A glutamate stands out on the helical surface of the target, a putative small protein from Roseovarius: the starting antibody Fv meets it with aromatic packing, a hydrogen bond and a salt bridge. All structures and binding outcomes here are computed, not measured.

Target sequence: MTPRRISPQSLLSRIATLRRRHQDIDARITTEHQRPMPDMAMLKRLKQERLGLKDAIHVTRMMLGRIQPDTVRTG

Starting Fv: VH: QVQLVESGGGSVQPGRSLRLSCEASGFFFRYALMHWVRQPPGKGLEWVSSISHDGDITAYADSVKGRFTISRDNARNSLYLQMNSLRLEDTAFYYCAKSSYFPSSGTIGIAYWGQGTLVTVSS VL: QSVLTQPPSASGTPGQRVTISCSGSSSIFGRYNIYWYQQLPGTAPKLLIYRNDNRPSGVPDRFSGSRSGTSASLAISGLRSEDEADYYCAAFDPSSPQDGVFGTGTKVTVL

Backbone model:
């Protein structure tokens, strides 16, 4: 089986999808914190998902940087 | 907390196959970069294979290319290593490992390891 | 194949400072950051130092990392009996693990 080539456009699309989900999770955490009695189990789950999304975004950005070093800004 | 539990190790003759499993909990597995790392008894660590969070990007050490296949099932929070055409030199503890992002430094590195499963290849 | 070389052993008495070297090619040290792992007897490795000199939460400050040129070093100050373990340096980028490598390992003995 030959190695697959991953296009920069595919990686950029994956980053955009992950960032959109991260924004949604941030909004849900903010909303839950503002409730009179926040659901602490839900907050823990949302915060764990937010951490996982951050990992995936940064790994995908590093993969993009190896293909196009001059087009990826370091954070 | 993050837990990684490997299984599927055992003793086999050269040329046979084994399939290792790793069950993950305490984090969102579907977003994690995952690895297999091995350690022959009494010897050092050797990276074996890695797989991206969505399974589309895989990498292998030259010593295992064509014989081992990494895969994942994100619905079951499971990582796998299919090991074919096993050789004496594949004898090792096999660890499941998870990378994490470190915001203070902006880097990614292997942060969590399972306890390992022993694969012994002998005639 | 690229190799990160460590001394096979190091030793000290309680309270002493022990250092472990990790040396490699200029191609490794020009591209990758250095990580350190502690492996207590009969256990899995544990991350000790990331990106050359950073400690994750929960790692005591008596552990420190550094690098210069084509060499890196792990220092253990105030040596304790529980520090008796194998220590590995590693150089890899998780997004390109095929280019990465673990060091040969150092057994630290507390006398």
């Amino acid at each position: 089986m030959t190695p697959r080539r991953i296009s920069p456009q595919s990686l950029l699309s994956r980053i955009a999808t992950l960032r959109r989900r991260h924004q949604d999770i941030d909004a849900r955490i903010t909303t839950e914190h503002q409730r009179p009695m926040p659901d602490m189990a839900m907050l823990k789950r949302l915060k764990q998902e937010r951490l996982g999304l951050k990992d995936a975004i940064h790994v995908t950005r590093m993969m993009l940087g190896r293909i196009q070093p001059d087009t990826v800004r370091t954070g | 907390q993050v837990q990684l539990v490997e299984s599927g190790g055992g003793s086999v003759q050269p040329g046979r196959s084994l399939r290792l499993s790793c069950e993950a909990s305490g984090f969102f597995f579907r977003y994690a970069l995952m690895h297999w790392v091995r350690q022959p008894p009494g010897k050092g660590l050797e990276w074996v294979s890695s797989i991206s969070h969505d399974g589309d990007i895989t990498a292998y050490a030259d010593s295992v290319k064509g014989r081992f296949t990494i895969s994942r099932d994100n619905a079951r929070n499971s990582l796998y290593l299919q090991m074919n055409s096993l050789r004496l030199e594949d004898t090792a503890f096999y660890y499941c490992a998870k990378s994490s992002y470190f915001p203070s430094s902006g880097t990614i590195g292997i942060a969590y390891w399972g306890q390992g499963t022993l694969v012994t290849v002998s005639s | 194949q690229s190799v990160l070389t460590q001394p096979p052993s190091a030793s000290g008495t309680p309270g002493q400072r022990v250092t472990i070297s990790c040396s490699g090619s200029s191609s490794i040290f020009g591209r990758y950051n250095i990580y350190w792992y502690q492996q207590l007897p009969g256990t899995a490795p544990k991350l000790l130092i990331y990106r050359n000199d950073n400690r994750p939460s929960g790692v005591p400050d008596r552990f420190s990392g550094s690098r210069s040129g084509t060499s890196a070093s792990l220092a253990i100050s105030g040596l304790r009996s529980e520090d008796e373990a194998d220590y590995y340096c590693a150089a890899f980028d998780p997004s390109s693990p095929q280019d990465g490598v673990f060091g040969t390992g150092t057994k630290v003995t507390v006398l």

Numbering runs sequentially along each chain, not by an antibody scheme. That glutamate, target Glu49, faces CDR-H1. Farther along the target helix, Asp55 meets CDR-H3, while Met62, Met63 and Arg66 meet CDR-L3. Each variant is compared with its parent, the best design so far.

## Light-chain p.Phe29Ile/p.Pro97Leu

In the light-chain p.Phe29Ile/p.Pro97Leu variant, predicted recognition of the target is improved over the parent. Position 29, in CDR-L1, has no consistent target contact before or after. Pro97 in CDR-L3 also has none, but leucine there rests against target Met63. This hydrophobic pairing may explain the gain, though neither replacement is tested alone. Both are carried forward.

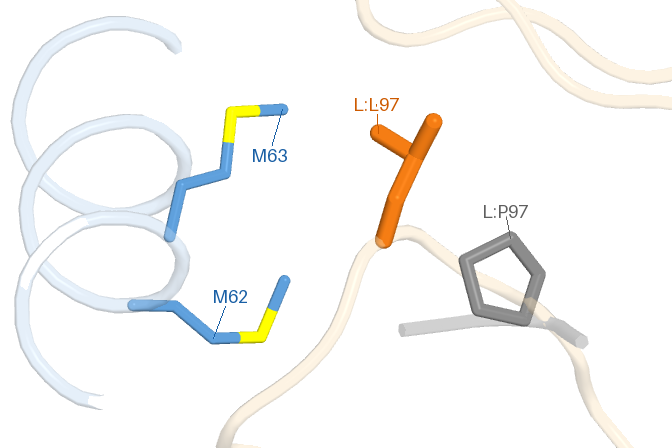
Light-chain p.Pro97Leu near target Met62 and Met63, with the old binder laid onto the new pose, the old side chain gray, the new one orange and target residues blue. These views use one predicted model apiece and draw its polar contacts as dashes; the text follows the consensus of the predictions, so the two can differ.

## Heavy-chain p.Phe28His

The binder with heavy-chain p.Phe28His is expected to bind far less avidly than the parent. Phe28, in CDR-H1, lies against target Arg45, Gln48 and Glu49, whose side chains offer carbon stems beneath their polar tips. The smaller, more polar histidine may cover these poorly, but the variant cannot be placed reliably on the target.

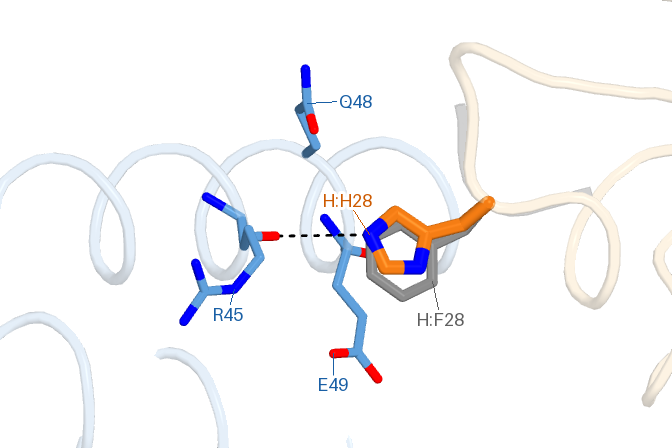
Heavy-chain p.Phe28His with target Arg45, Gln48 and Glu49.

## Heavy-chain p.Phe28Glu

The binder is changed by heavy-chain p.Phe28Glu, and severe impairment of binding is predicted. No trustworthy bound structure emerges. Glutamate could in principle pair with target Arg45, but it gives up the ring and brings negative charge toward target Glu49, both plausible costs. The parent keeps Phe28.

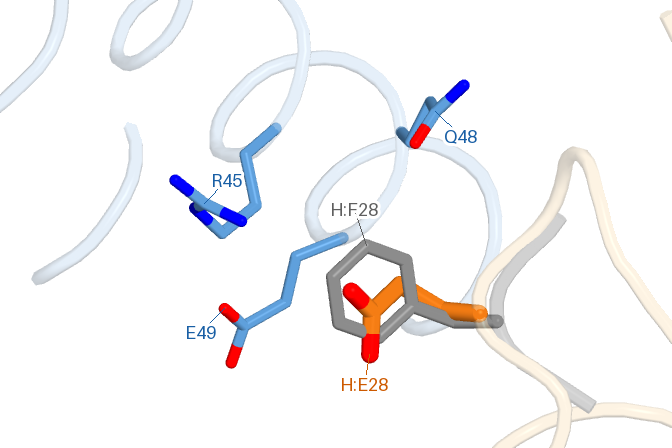
Heavy-chain p.Phe28Glu with target Arg45, Gln48 and Glu49.

## Light-chain p.Ser96Asp

For light-chain p.Ser96Asp, the computed verdict is worsened binding. The parent's CDR-L3 serine only grazes target Arg66, whereas aspartate lies against it and forms a salt bridge. These contacts do not explain the loss. Perhaps stripping water from the new charge costs more than the pairing returns.

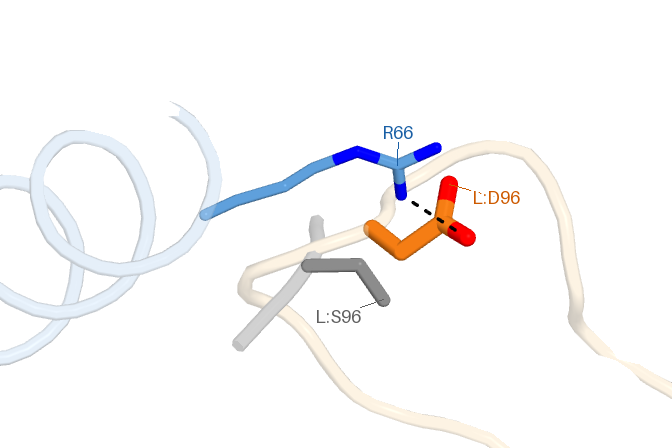
Light-chain p.Ser96Asp beside target Arg66.

## Heavy-chain p.Ser100His

Judged against the parent, the heavy-chain p.Ser100His variant's modelled hold on the target is looser. Serine in CDR-H3 brushes target Asp55, and histidine only skims Asp55 and Leu51. Elsewhere, light-chain Asp99 gains a salt bridge to target Arg66, so the contacts offer no clear reason for the decline.

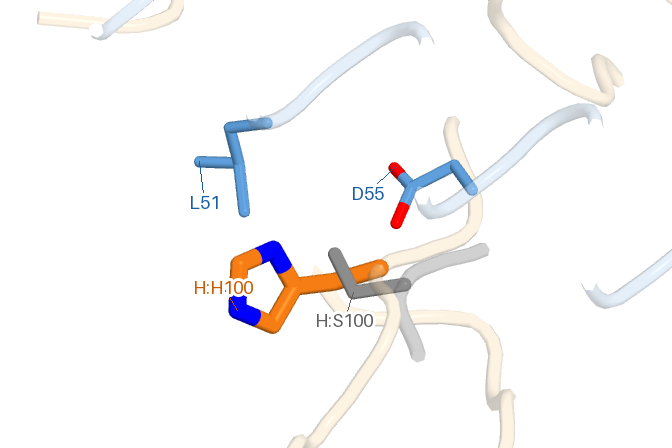
Heavy-chain p.Ser100His near target Leu51 and Asp55.

## Heavy-chain p.Ser100Leu

In the heavy-chain p.Ser100Leu variant, predicted recognition is poorer than in the parent. Leucine, like serine, hardly reaches target Asp55, and heavy-chain Lys98 loses its salt bridge to that residue. Taken with the histidine result, this suggests that extra bulk here disturbs the loop without adding useful contact. Ser100 stays.

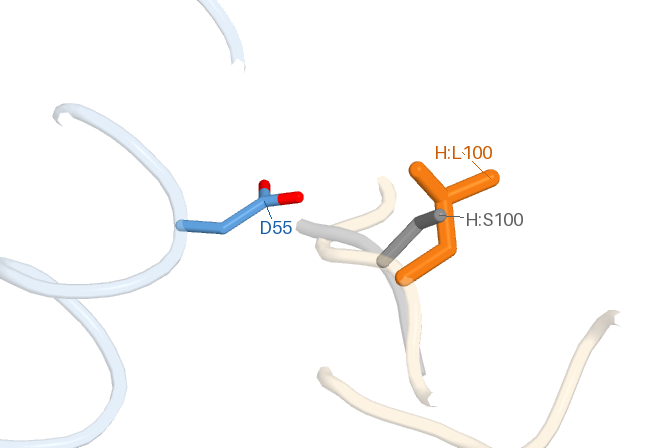
Heavy-chain p.Ser100Leu near target Asp55.

## Heavy-chain p.Lys98Tyr/light-chain p.Ser96Trp

The binder with heavy-chain p.Lys98Tyr/light-chain p.Ser96Trp is expected to bind much less avidly than the parent. Its placement is too uncertain to read new contacts. Tyrosine cannot reproduce the lysine's salt bridge to target Asp55, and tryptophan may crowd target Arg66, which serine merely brushes. Either or both could be responsible.

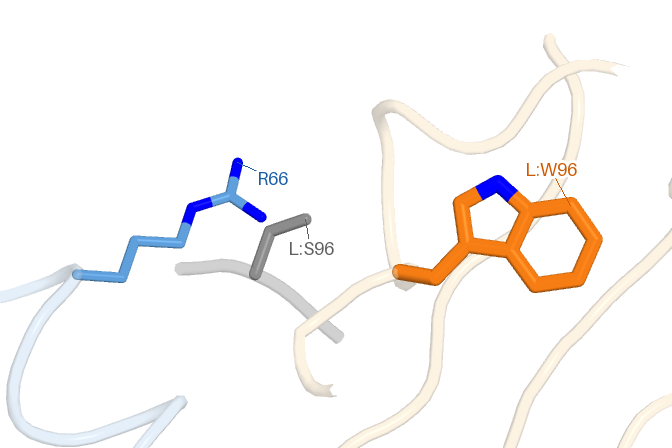
Light-chain p.Ser96Trp near target Arg66, with the variant laid onto the parent's pose.

## Heavy-chain p.Tyr31Phe/p.Ser52Gly

The binder is changed by heavy-chain p.Tyr31Phe/p.Ser52Gly, and a large predicted impairment follows. Tyr31 in CDR-H1 nestles among target Leu18, Glu49, Gly52, Leu53 and Ala56, hydrogen-bonding to Glu49. Ser52 in CDR-H2 just reaches target Met63. The variant has no dependable pose, so losing the tyrosine hydroxyl and loosening CDR-H2 with glycine both remain possible causes.

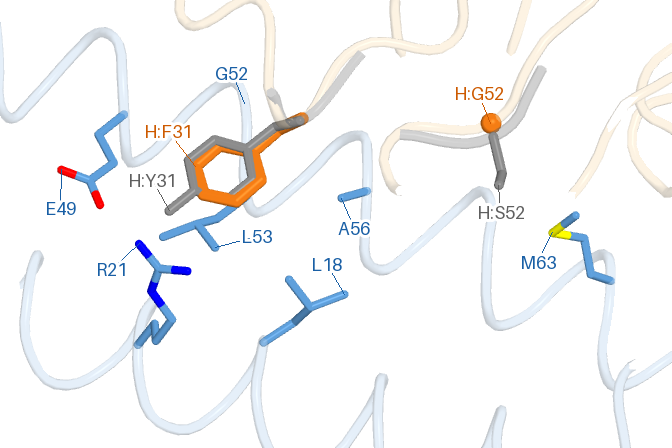
Heavy-chain p.Tyr31Phe/p.Ser52Gly with target Leu18, Arg21, Glu49, Gly52, Leu53, Ala56 and Met63.

## Light-chain p.Asn33Gly

For light-chain p.Asn33Gly, the computed verdict is improved binding. Neither residue at this CDR-L1 position makes lasting contact with the target, so direct contacts cannot account for it. Removing the side chain might let neighbouring loops settle more comfortably. This variant becomes the parent.

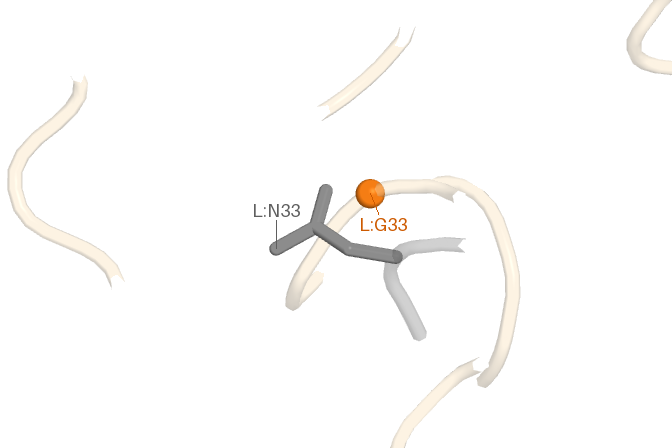
Light-chain p.Asn33Gly, with no target residue close enough to be drawn.

## Light-chain p.Phe92Leu

Against the parent, the light-chain p.Phe92Leu variant's hold is predicted to be firmer. Both side chains sit against target Met62, but light-chain Asp93, Ser96 and Leu97 now gain backbone hydrogen bonds with target Arg66. The smaller leucine seems to preserve hydrophobic contact while letting CDR-L3 close around the arginine. The replacement is kept.

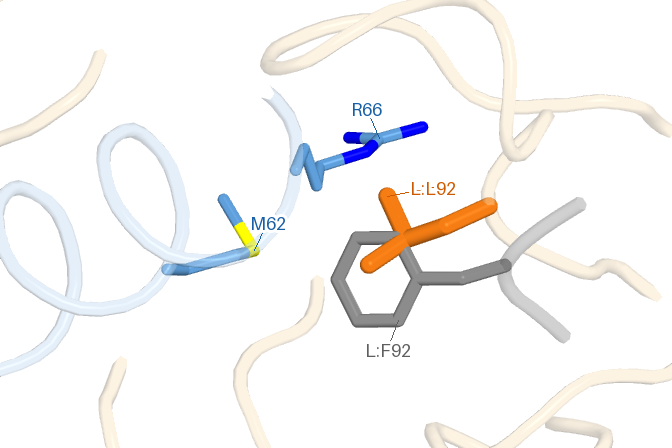
Light-chain p.Phe92Leu with target Met62 and Arg66.

## Heavy-chain p.Tyr101Arg

In the heavy-chain p.Tyr101Arg variant, modelled recognition is about equal to the parent's. Arginine retains this CDR-H3 position's packing with target Lys54, Asp55 and His58 and its backbone hydrogen bond to Asp55, but puts like charge near Lys54. Heavy-chain Asp56 gains packing with target Arg14, and heavy-chain Gly106 a backbone hydrogen bond to target His58, while light-chain Asp93 loses its bond to target Arg66. These changes may cancel, and Tyr101 stays.

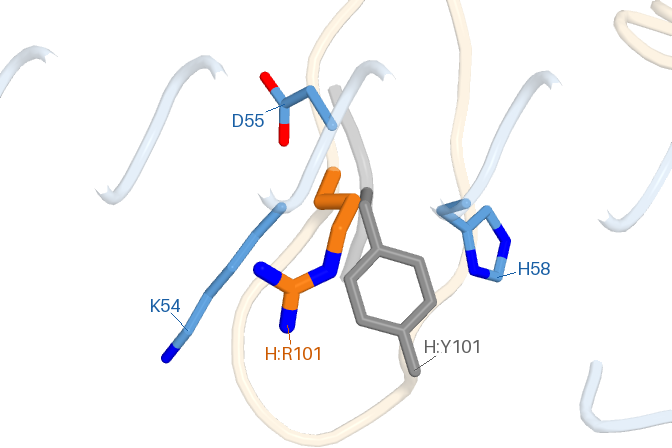
Heavy-chain p.Tyr101Arg with target Lys54, Asp55 and His58.

## Heavy-chain p.Phe28Leu/p.Asp54Ser

The binder with heavy-chain p.Phe28Leu/p.Asp54Ser is predicted to bind far less avidly than the parent. Leucine still meets target Gln48 and Glu49 but no longer covers Arg45. In CDR-H2, serine leaves only a glancing contact with target Arg14, where aspartate forms a salt bridge. Both losses could matter, and their shares cannot be separated.

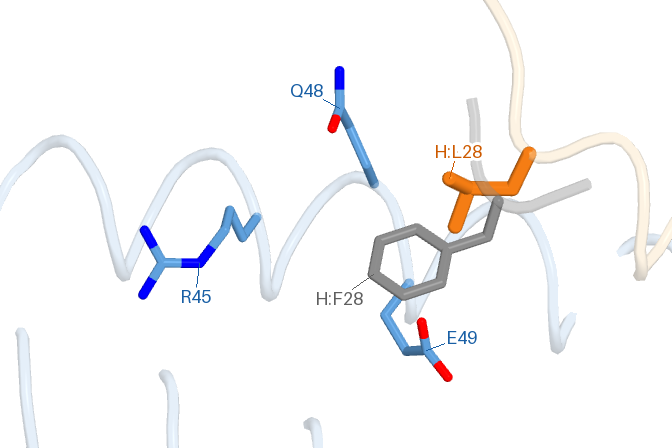
Heavy-chain p.Phe28Leu with target Arg45, Gln48 and Glu49.

## Light-chain p.Gln98Leu

The binder is changed by light-chain p.Gln98Leu, and enhanced binding is predicted. Glutamine scarcely meets target Arg66, whereas leucine settles on target Met63, alongside light-chain Leu97. Light-chain Leu92 also gains packing against target Arg66. Fuller nonpolar cover of the methionine is a likely benefit, and this variant becomes the parent.

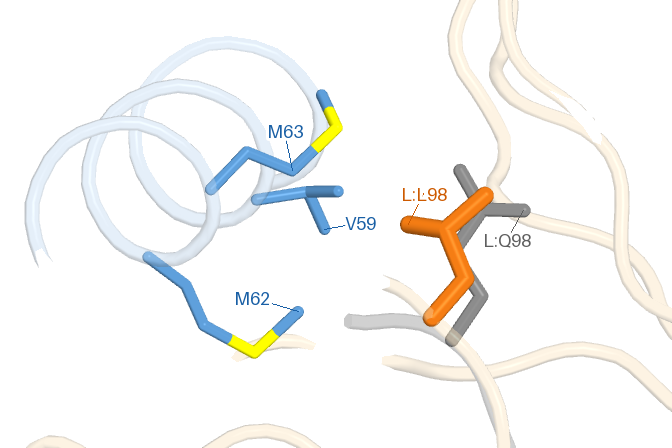
Light-chain p.Gln98Leu with target Val59, Met62 and Met63.

## Heavy-chain p.Phe28Ala/p.Leu33Tyr

For heavy-chain p.Phe28Ala/p.Leu33Tyr, the computed verdict is greatly worsened binding. Tyrosine keeps the leucine's contact with target Val59, adds Ala56 and Met63, and hydrogen-bonds to Thr60. Alanine, however, loses target Arg45 and Gln48, retaining only Glu49, and light-chain Leu92 slips off target Arg66. The missing phenyl ring may outweigh the new contacts, although the tyrosine's own effect is unknown.

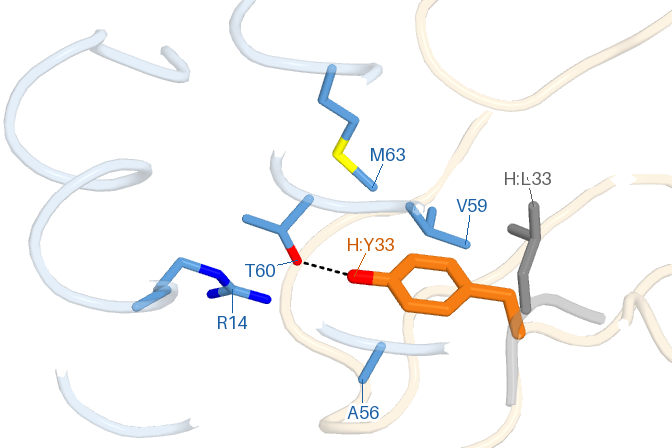
Heavy-chain p.Leu33Tyr with target Arg14, Ala56, Val59, Thr60 and Met63.

## Heavy-chain p.Tyr31Leu

Judged against the parent, the heavy-chain p.Tyr31Leu variant's predicted hold is looser. Leucine keeps target Gly52 and Leu53 but loses Leu18, Ala56 and Glu49, including the hydrogen bond. New contact between light-chain Leu97 and target Ile6 apparently does not compensate. This spot seems to suit tyrosine's reach and polar tip.

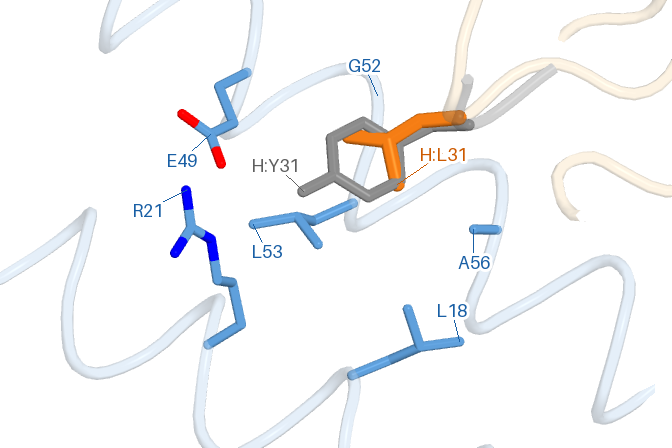
Heavy-chain p.Tyr31Leu with target Leu18, Arg21, Glu49, Gly52, Leu53 and Ala56.

## Heavy-chain p.Gly26Leu/p.Arg30Trp

In the heavy-chain p.Gly26Leu/p.Arg30Trp variant, predicted recognition is far poorer than in the parent. In the parent's CDR-H1, Gly26 grazes target Gln48, and Arg30 forms a salt bridge with target Glu49 despite lying near target Arg21. Neither new residue engages the target consistently. The lost charge pair is a plausible cause, as is backbone strain from replacing glycine.

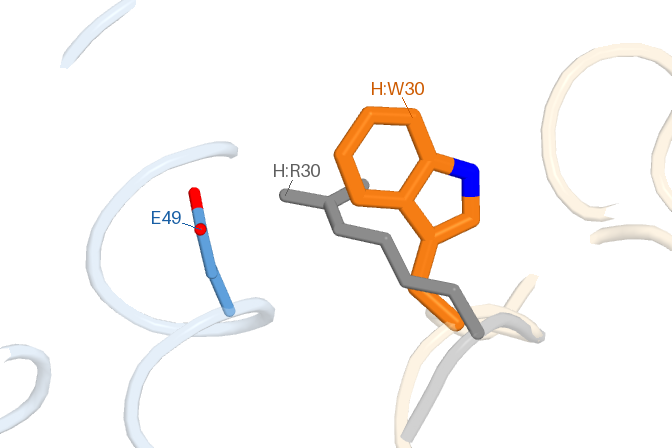
Heavy-chain p.Arg30Trp with target Glu49.

## What the predictions favor

The best design carries light-chain p.Phe29Ile/p.Asn33Gly/p.Phe92Leu/p.Pro97Leu/p.Gln98Leu with the heavy chain unchanged. Its interface is modelled with confidence, and it is predicted to bind far better than the starting Fv.

Final Fv: VH: QVQLVESGGGSVQPGRSLRLSCEASGFFFRYALMHWVRQPPGKGLEWVSSISHDGDITAYADSVKGRFTISRDNARNSLYLQMNSLRLEDTAFYYCAKSSYFPSSGTIGIAYWGQGTLVTVSS VL: QSVLTQPPSASGTPGQRVTISCSGSSSIIGRYGIYWYQQLPGTAPKLLIYRNDNRPSGVPDRFSGSRSGTSASLAISGLRSEDEADYYCAALDPSSLLDGVFGTGTKVTVL

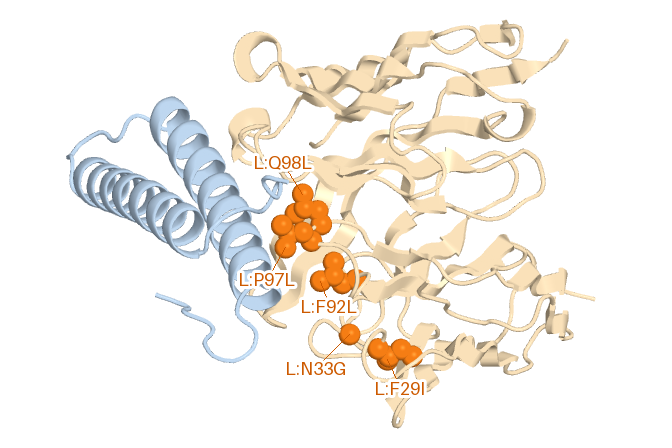
The whole final complex, with the target pale blue, the binder pale orange and side chains that differ from the start as orange spheres.

Around target Glu49, the predictions favor a phenyl ring at heavy-chain position 28, tyrosine at 31 and probably arginine at 30. Heavy-chain Asp54 and Lys98 complement the charges of target Arg14 and Asp55 and look worth keeping, though neither is replaced alone. Heavy-chain position 100 does best with the small serine, while 101 accepts tyrosine or arginine.

Around target Met62 and Met63, the predictions favor leucines at light-chain positions 92, 98 and probably 97, with CDR-L3 holding target Arg66 through backbone hydrogen bonds. Away from direct contact, they favor glycine at light-chain position 33.

They argue against shrinking or charging the CDR-H1 aromatics that touch the target, enlarging heavy-chain Ser100, or placing aspartate at light-chain position 96, where even a new salt bridge comes with weaker predicted binding.